Client: My target is the ribosomal protein S18 acetylase RimI-like enzyme from Sporomusaceae: MMETRNVVIRRVEHNDIASVQNFLLGQLQDLFCKEGQSAVTADVLGLAKLYIEPVRNQMWAAFSPDGTVVGTIAICEYNDRITVLKGRYPAGTTAEVGRCYIDKTLRRQGIGSRLLTIAETFCREQGYRMIYLHTHHFLPGGFHFWQSQGFAITLDEGGSYELVHMEKPV

My starting design is a 72-residue minibinder: SAPKLSKEERDKIIALLAGDGVWKKFKKMMAKLSDEELEANLAGVLKWLPDLESKFKDVKQFAAYFRKNLLN

Co-folded model of the target and the binder:
Amino acid sequence: MMETRNVVIRRVEHNDIASVQNFLLGQLQDLFCKEGQSAVTADVLGLAKLYIEPVRNQMWAAFSPDGTVVGTIAICEYNDRITVLKGRYPAGTTAEVGRCYIDKTLRRQGIGSRLLTIAETFCREQGYRMIYLHTHHFLPGGFHFWQSQGFAITLDEGGSYELVHMEKPV
Amino acid sequence: SAPKLSKEERDKIIALLAGDGVWKKFKKMMAKLSDEELEANLAGVLKWLPDLESKFKDVKQFAAYFRKNLLN
């Protein structure tokens, strides 16, 4: 098993796109394979447009010593697109965490915490005041992980996607 | 009738969406999507391609073209 202290975390750049996309597509296939669960891939399809070009958005990846992507996290400006949450968050000061995935063989070894620490530092630097995310009950450890990091549930929708909305002040 | 895009225009769409060597994997995943799911995934793509946006009536027409001509 690879030692996780040898994992390097840095921002995703243009020459990382293919390797990050391969990792994300693998994670989506592994985690969203059940009926009624469709993968939203627009941000993966437009990774540079959503996470490299915009100043207030950023993606980081965790790299093993051989250069393989083993984890990701992303921050983008929340755009108030979610109907049940309309108007809950002020424009311009809410970050959204997305695409937080860890290689299944490396979970629960602190990589997620390291990724989130870097993302939270970015949020502070960009003047965000609240961090929003949603996750699914069926994802391994994700709901518990976020609570352990200080996120609070704001809405537990359940349903076929088993969707949970969470927030944390910056 | 569906719009026809040049090879250069189709290649531009692919290059926007996929890093080197990734397009085959994207095709497989997107080919499994329902029409509604494909539309949802492509809704933003037209906005990133303004020189092509005017060639399609809406995202539905773009998604139908995409399935027929880029996913097959």
């Amino acid at each position: 098993m690879m030692e996780t202290r040898n994992v390097v975390i840095r921002r995703v750049e243009h020459n990382d796109i293919a390797s990050v996309q391969n990792f994300l597509l693998g994670q989506l296939q592994d985690l969203f394979c059940k009926e009624g669960q469709s993968a939203v891939t627009a941000d993966v399809l437009g990774l540079a447009k959503l996470y490299i070009e915009p100043v207030r958005n950023q993606m980081w990846a965790a790299f093993s010593p051989d250069g393989t992507v083993v984890g990701t996290i992303a921050i983008c400006e929340y755009n108030d697109r979610i109907t049940v949450l309309k108007g809950r968050y002020p424009a311009g000061t809410t970050a959204e965490v997305g695409r937080c995935y860890i290689d299944k063989t490396l979970r629960r070894q602190g990589i997620g915490s390291r990724l989130l620490t870097i993302a939270e530092t970015f949020c502070r630097e960009q003047g965000y005041r609240m961090i929003y995310l949603h996750t699914h009950h069926f994802l391994p450890g994700g709901f518990h992980f976020w609570q352990s990091q200080g996120f609070a549930i704001t809405l537990d929708e359940g349903g076929s996607y088993e969707l949970v909305h969470m927030e944390k002040p910056v | 009738s569906a719009p026809k895009l040049s090879k250069e225009e189709r290649d531009k769409i692919i290059a926007l969406l996929a890093g080197d060597g990734v397009w085959k994997k994207f095709k497989k995943m997107m080919a499994k999507l329902s029409d509604e799911e494909l539309e949802a995934n492509l809704a933003g793509v037209l906005k990133w391609l303004p020189d092509l946006e005017s060639k399609f009536k809406d995202v539905k027409q773009f998604a139908a073209y995409f399935r027929k001509n880029l996913l097959n």

How does it sit?

Consultant: All structures and binding outcomes here are computed predictions, not measurements. In the binder's first helix, Leu16 rests on target Lys49 and Leu17 on target Leu45. Leu17 and loop residue Gly19 make backbone hydrogen bonds to target Gln21. The second helix lays Val22, Lys25, Phe26, Met29 and Met30 across a patch including target Gln21, Leu25 and Leu45. From the third, Glu37 hydrogen-bonds to target Ser38 and Asn41 to target Thr41 and Ala42, while Trp48 covers target Gly46, Lys49 and Leu50.

Client: Will the target be bound less tightly after p.Leu17Tyr + p.Phe26Tyr?

Consultant: Yes, far less tightly, by prediction. Both original side chains touch target Leu45, and the variant has no reliable placement. Burying hydroxyls against that greasy surface may be costly, though neither change can be singled out. The start remains the incumbent, the design to beat.

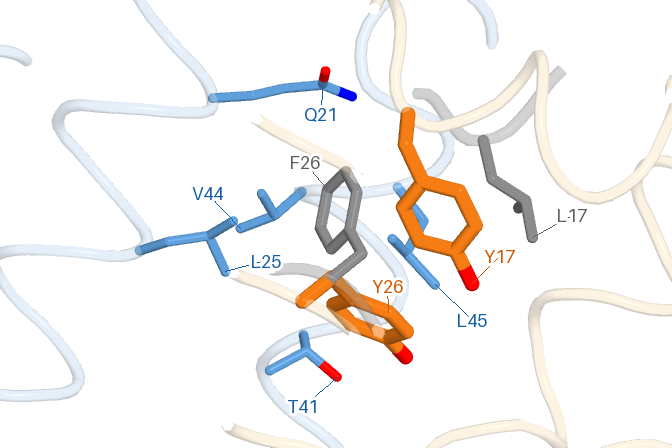
The changes p.Leu17Tyr + p.Phe26Tyr, with old side chains gray, new ones orange, and target residues including Gln21, Leu25 and Leu45 blue. Only one of the repeated predictions is pictured each time, with dashes for its possible hydrogen bonds; the text follows the consensus of the predictions, so the two can differ.

Client: Hypothetically, would p.Ala18Ser + p.Lys25Asp make binding worse or better?

Consultant: Much worse, as modelled, with no dependable pose. The binder's loop residue Ala18 only grazes target Gln21 and Leu45, while Lys25 lies against target Leu25. Aspartate lacks lysine's long hydrocarbon stem, which may matter, but the serine could also contribute.

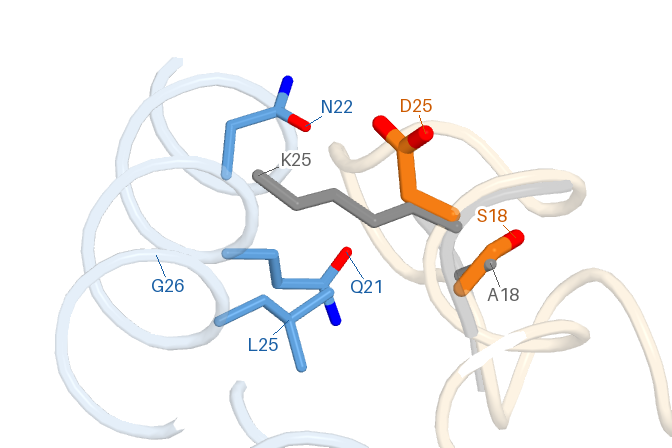
The p.Ala18Ser + p.Lys25Asp variant overlaid on the earlier pose, beside target Gln21, Asn22 and Leu25.

Client: Would one anticipate p.Leu17Met to bind less well than the incumbent?

Consultant: No, better binding is predicted, and it becomes the incumbent. Met17 keeps the backbone bond to target Gln21 and the contact with target Leu45. Elsewhere, binder Met29, Met30 and Asn41 engage target Val40, while hydrogen bonds to target Ser38 and Thr41 disappear. An unbranched side chain perhaps lets the binder settle more comfortably.

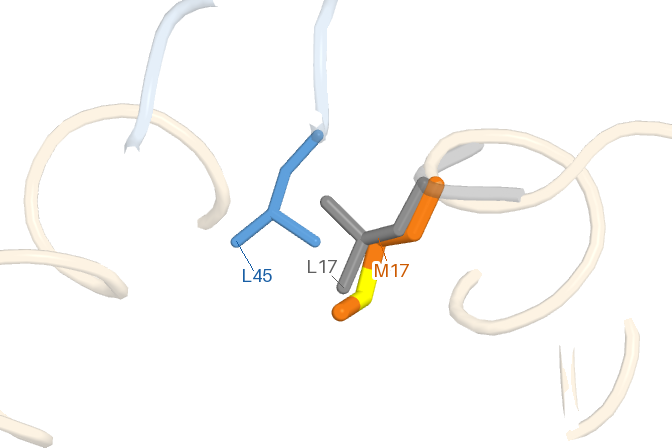
The change p.Leu17Met beside target Leu45.

Client: Would it bind better or worse after p.Leu16Tyr + p.Leu33Phe?

Consultant: Worse, the prediction says. Tyr16 still meets target Lys49, but binder loop position 33 trades its hold on target Ser38 for glancing contacts with Ala39 and Thr41. Although contacts with target Thr41 return, the second helix loses packing against target Val40 and Leu45, which may explain the decline.

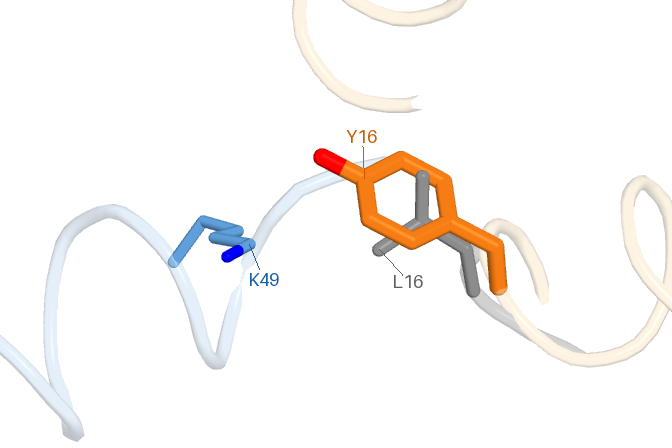
The change p.Leu16Tyr beside target Lys49.

Client: My colleague thinks p.Ala18Phe + p.Phe26Trp binds more poorly than the incumbent. Is that true?

Consultant: Yes, far more poorly in the prediction, which finds no convincing pose. Binder Ala18 merely brushes target Gln21, whereas Phe26 nestles among target Gln21, Leu25, Val44 and Leu45. Both replacements add bulk, so crowding at either site is plausible.

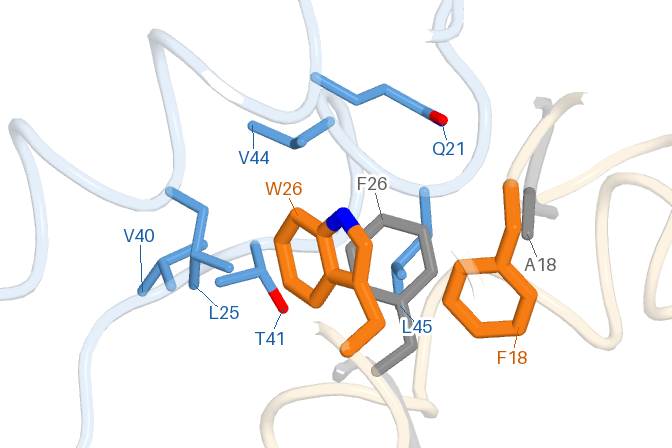
The changes p.Ala18Phe + p.Phe26Trp with target Gln21, Leu25, Val44 and Leu45.

Client: Which direction does affinity move with p.Ala18Leu?

Consultant: Sharply downward, as computed, and the placement becomes uncertain. The alanine's faint contact with target Gln21 hardly explains that; perhaps this binder loop has room only for a small residue.

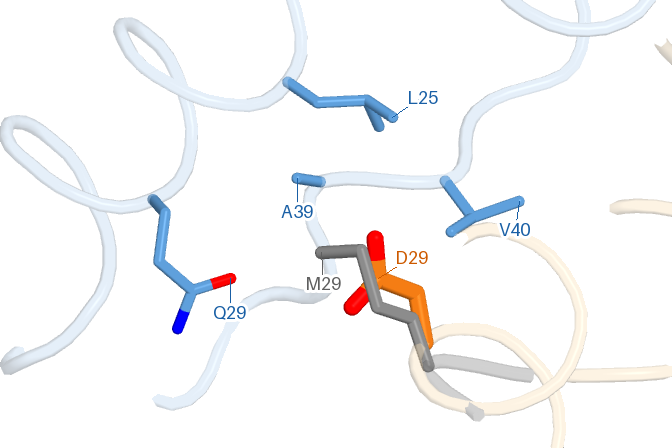
The change p.Met29Asp.

Client: Will the target be bound less tightly after p.Leu16Asp + p.Met29Asp?

Consultant: Yes, far weaker binding is predicted, without a settled pose. Leu16 lies against target Lys49, and Met29 against target Leu25 and Val40. Aspartate could in principle pair with the lysine, but a short, charged side chain seems poorly suited to replace either packing contact.

Client: And will it be bound less tightly after p.Lys25Tyr + p.Phe26Asn?

Consultant: Yes, much less tightly, as modelled, and no trustworthy arrangement emerges. In the incumbent, Lys25 hydrogen-bonds to target Asn22 and leans on target Leu25. Tyrosine may not reproduce that, and a small, polar asparagine probably suits Phe26's largely hydrophobic surroundings poorly.

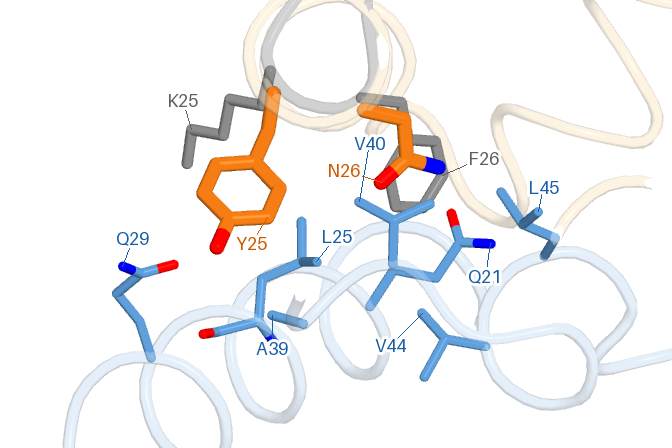
The p.Lys25Tyr + p.Phe26Asn variant overlaid on the earlier pose, near target Gln21, Leu25, Val44 and Leu45.

Client: Does p.Ala18Leu, tried alone in the next round, bear on the paired changes?

Consultant: Yes. Its much worse predicted binding shows that binder position 18 can cause a large loss by itself, so the rounds that also alter it cannot be blamed on Asp25 or Trp26 alone. The incumbent still carries only p.Leu17Met.

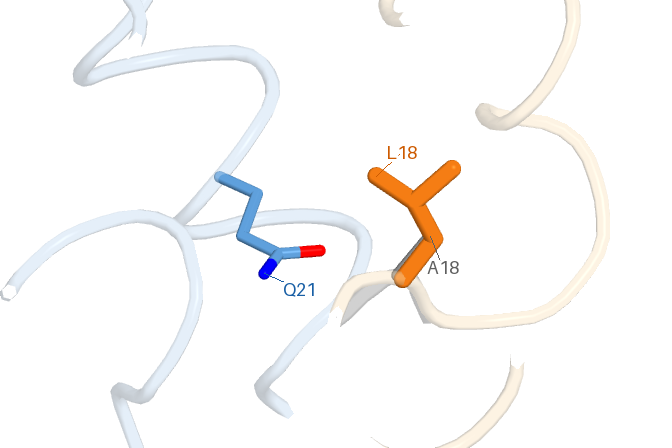
The p.Ala18Leu variant overlaid on the earlier pose, beside target Gln21.

Client: Would one anticipate p.Phe26Met to bind less well?

Consultant: No, stronger binding is expected, and the change is carried forward. Of the ring's contacts, Met26 retains only target Leu45. However, binder Val22 gains contact with target Gln21, and Asn41 reaches target Leu45 and the Ala42 backbone, although Met30 leaves target Val40. A slimmer, flexible hydrophobic residue may let its neighbours fit better.

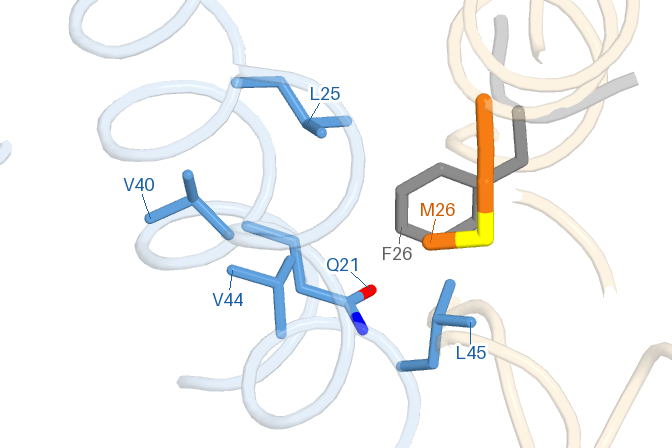
The change p.Phe26Met among target Gln21, Leu25, Val40, Val44 and Leu45.

Client: Would binding be better or worse after p.Met29Lys?

Consultant: Far worse, according to the prediction. Met29 rests on target Leu25, and the lysine variant cannot be placed reliably. The side chains have similar reach, so charge on a hydrophobic patch is the likely problem.

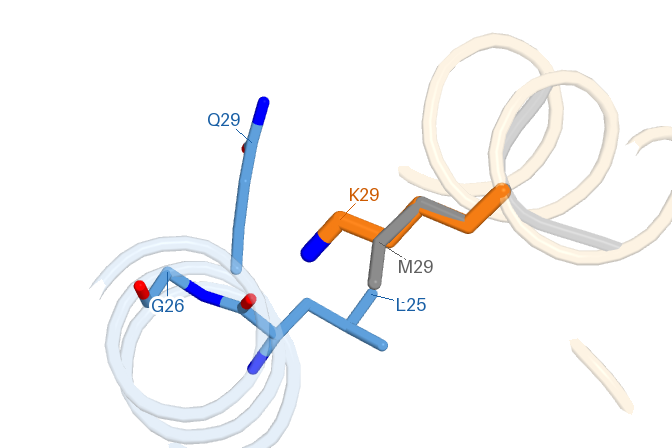
The p.Met29Lys variant overlaid on the earlier pose, beside target Leu25, Gly26 and Gln29.

Client: My colleague suspects p.Leu16Phe + p.Glu37Lys binds more poorly. What is your opinion?

Consultant: It is predicted to bind more strongly, and both changes join the incumbent. Phe16 keeps target Lys49 and also reaches target Gly46, where the absent side chain may leave room for a ring. Lys37 gives up glutamate's hydrogen bond to target Ser38 and finds no lasting partner. This round cannot separate their contributions.

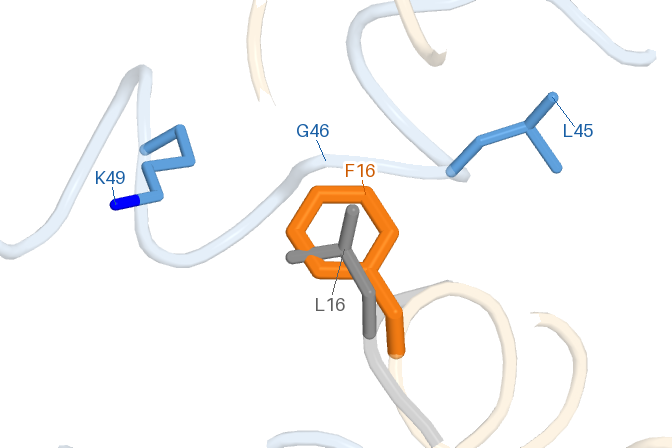
The change p.Leu16Phe beside target Leu45, Gly46 and Lys49.

Client: Which way does affinity move with p.Asn41Val + p.Trp48Val?

Consultant: Downward, as computed. Val41 touches target Leu45, but its side chain cannot make asparagine's hydrogen bonds to the backbone of target Val40 and Ala42. Val48 keeps target Lys49 while losing Ala42, Gly46 and Leu50. Either loss could account for the result.

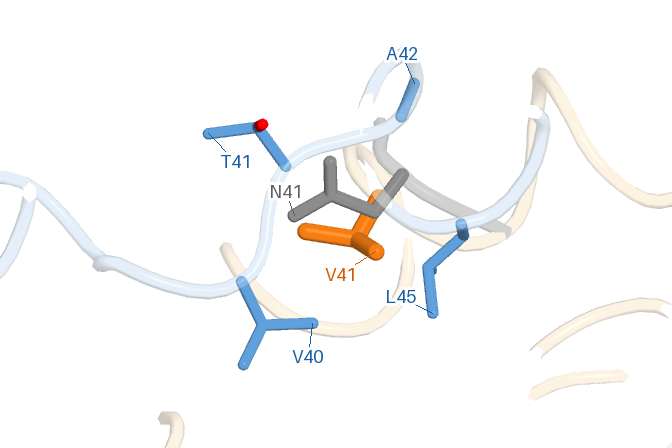
The change p.Asn41Val with target Val40, Thr41, Ala42 and Leu45.

Client: Will the target be held less tightly after p.Met17Trp + p.Met26Tyr?

Consultant: Yes, far less tightly by prediction, with no clear binding arrangement. Both methionines meet target Leu45, and large, rigid rings may not fit around it.

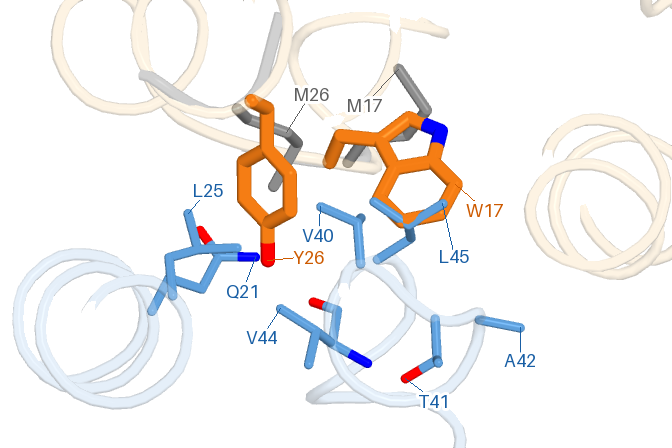
The p.Met17Trp + p.Met26Tyr variant overlaid on the earlier pose, near target Gln21, Leu25 and Leu45.

Client: Hypothetically, would p.Val22Gly make binding worse or better?

Consultant: Much worse, as modelled, and the pose is uncertain. Val22 sits against target Ala18 and Gln21. Glycine removes that side chain and may also loosen the binder's second helix.

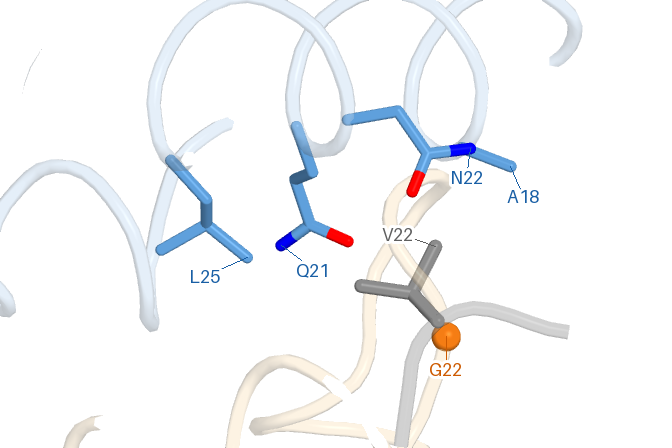
The p.Val22Gly variant overlaid on the earlier pose, beside target Ala18, Gln21 and Asn22.

Client: Would one anticipate weaker binding from p.Leu33Ser?

Consultant: No, comparable binding is expected, so the incumbent stays. Leucine's packing against target Ser38 fades to a light touch, and binder Asn41 loses its bond to target Ala42. Neither contact appears essential.

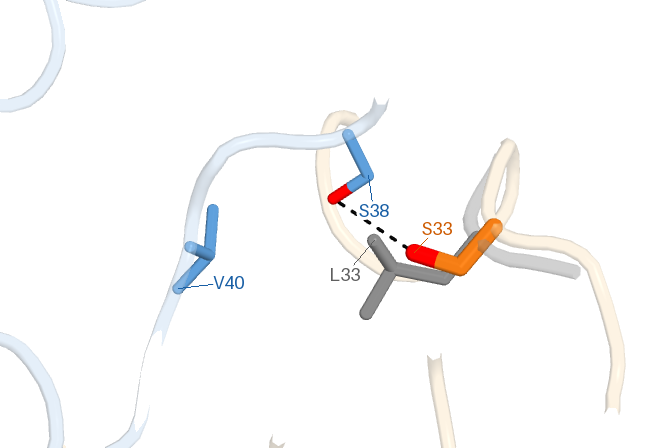
The change p.Leu33Ser beside target Ser38 and Val40.

Client: Would the binder do better or worse after p.Val22Phe?

Consultant: Far worse, the prediction says. The ring keeps target Ala18 but exchanges Gln21 for Asn22. The binder shifts, separating Lys25 from target Leu25 and Met29 from target Val40. Together with the glycine result, this suggests a site sized for something like valine.

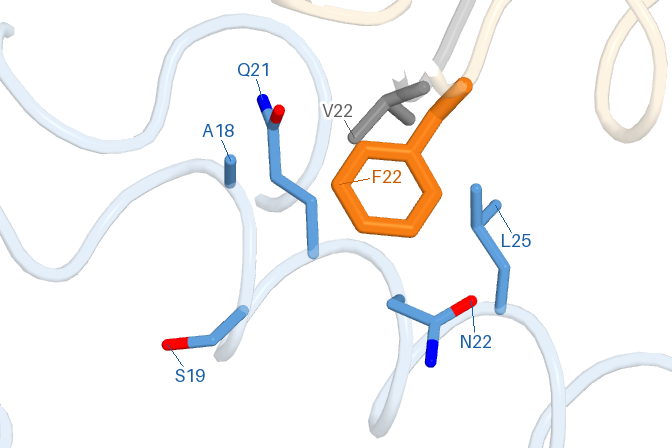
The change p.Val22Phe with target Ala18, Gln21, Asn22 and Leu25.

Client: Is it true, as my colleague thinks, that p.Met29Lys weakens the present incumbent?

Consultant: Yes, predicted binding again falls steeply, with no credible pose. Met29 now touches target Leu25, Gln29 and Val40 and makes a backbone hydrogen bond to target Ser38. Charge appears unwelcome in this setting too.

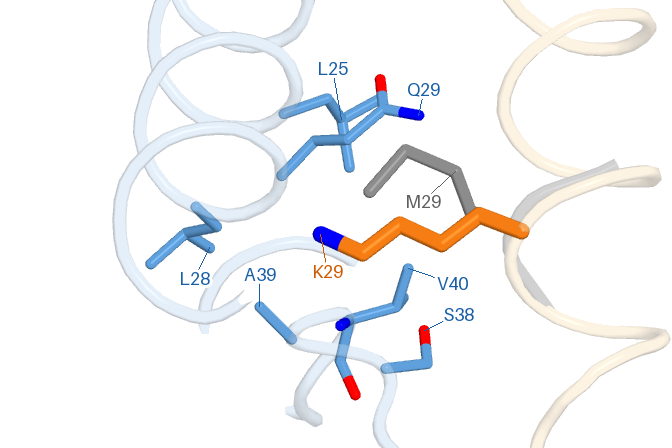
The p.Met29Lys variant overlaid on the earlier pose, near target Leu25, Gln29, Ser38 and Val40.

Client: Which design comes out best overall?

Consultant: The one carrying p.Leu16Phe + p.Leu17Met + p.Phe26Met + p.Glu37Lys, predicted to bind far better than the start: SAPKLSKEERDKIIAFMAGDGVWKKMKKMMAKLSDEKLEANLAGVLKWLPDLESKFKDVKQFAAYFRKNLLN

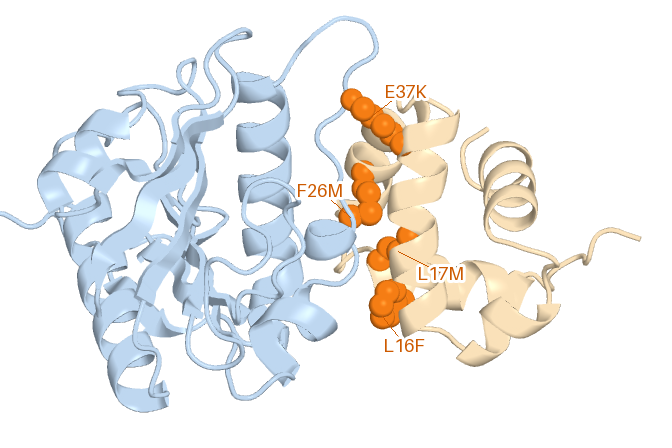
The final complex, with the target pale blue, the binder pale orange, and side chains that differ from the start as orange spheres.

Client: What does this target want from a binder?

Consultant: The predictions favor flexible hydrophobic side chains at the centre: binder Met17, Met26 and Met30 around target Leu45, and Met29 against target Leu25 and Val40. They favor a small alanine at binder position 18 and a compact valine at 22, near the backbone bonds to target Gln21. The best design also sets aromatic Phe16 and Trp48 over target Gly46 and Lys49, and bonds Asn41 to the target backbone, though those positions are tested only in pairs. Binder position 33 tolerates serine.

They argue against charge at binder position 29, added bulk at 18, and glycine or a large ring at 22. Tyrosine or tryptophan at 17 and 26 also looks unfavorable, on the evidence of combined changes.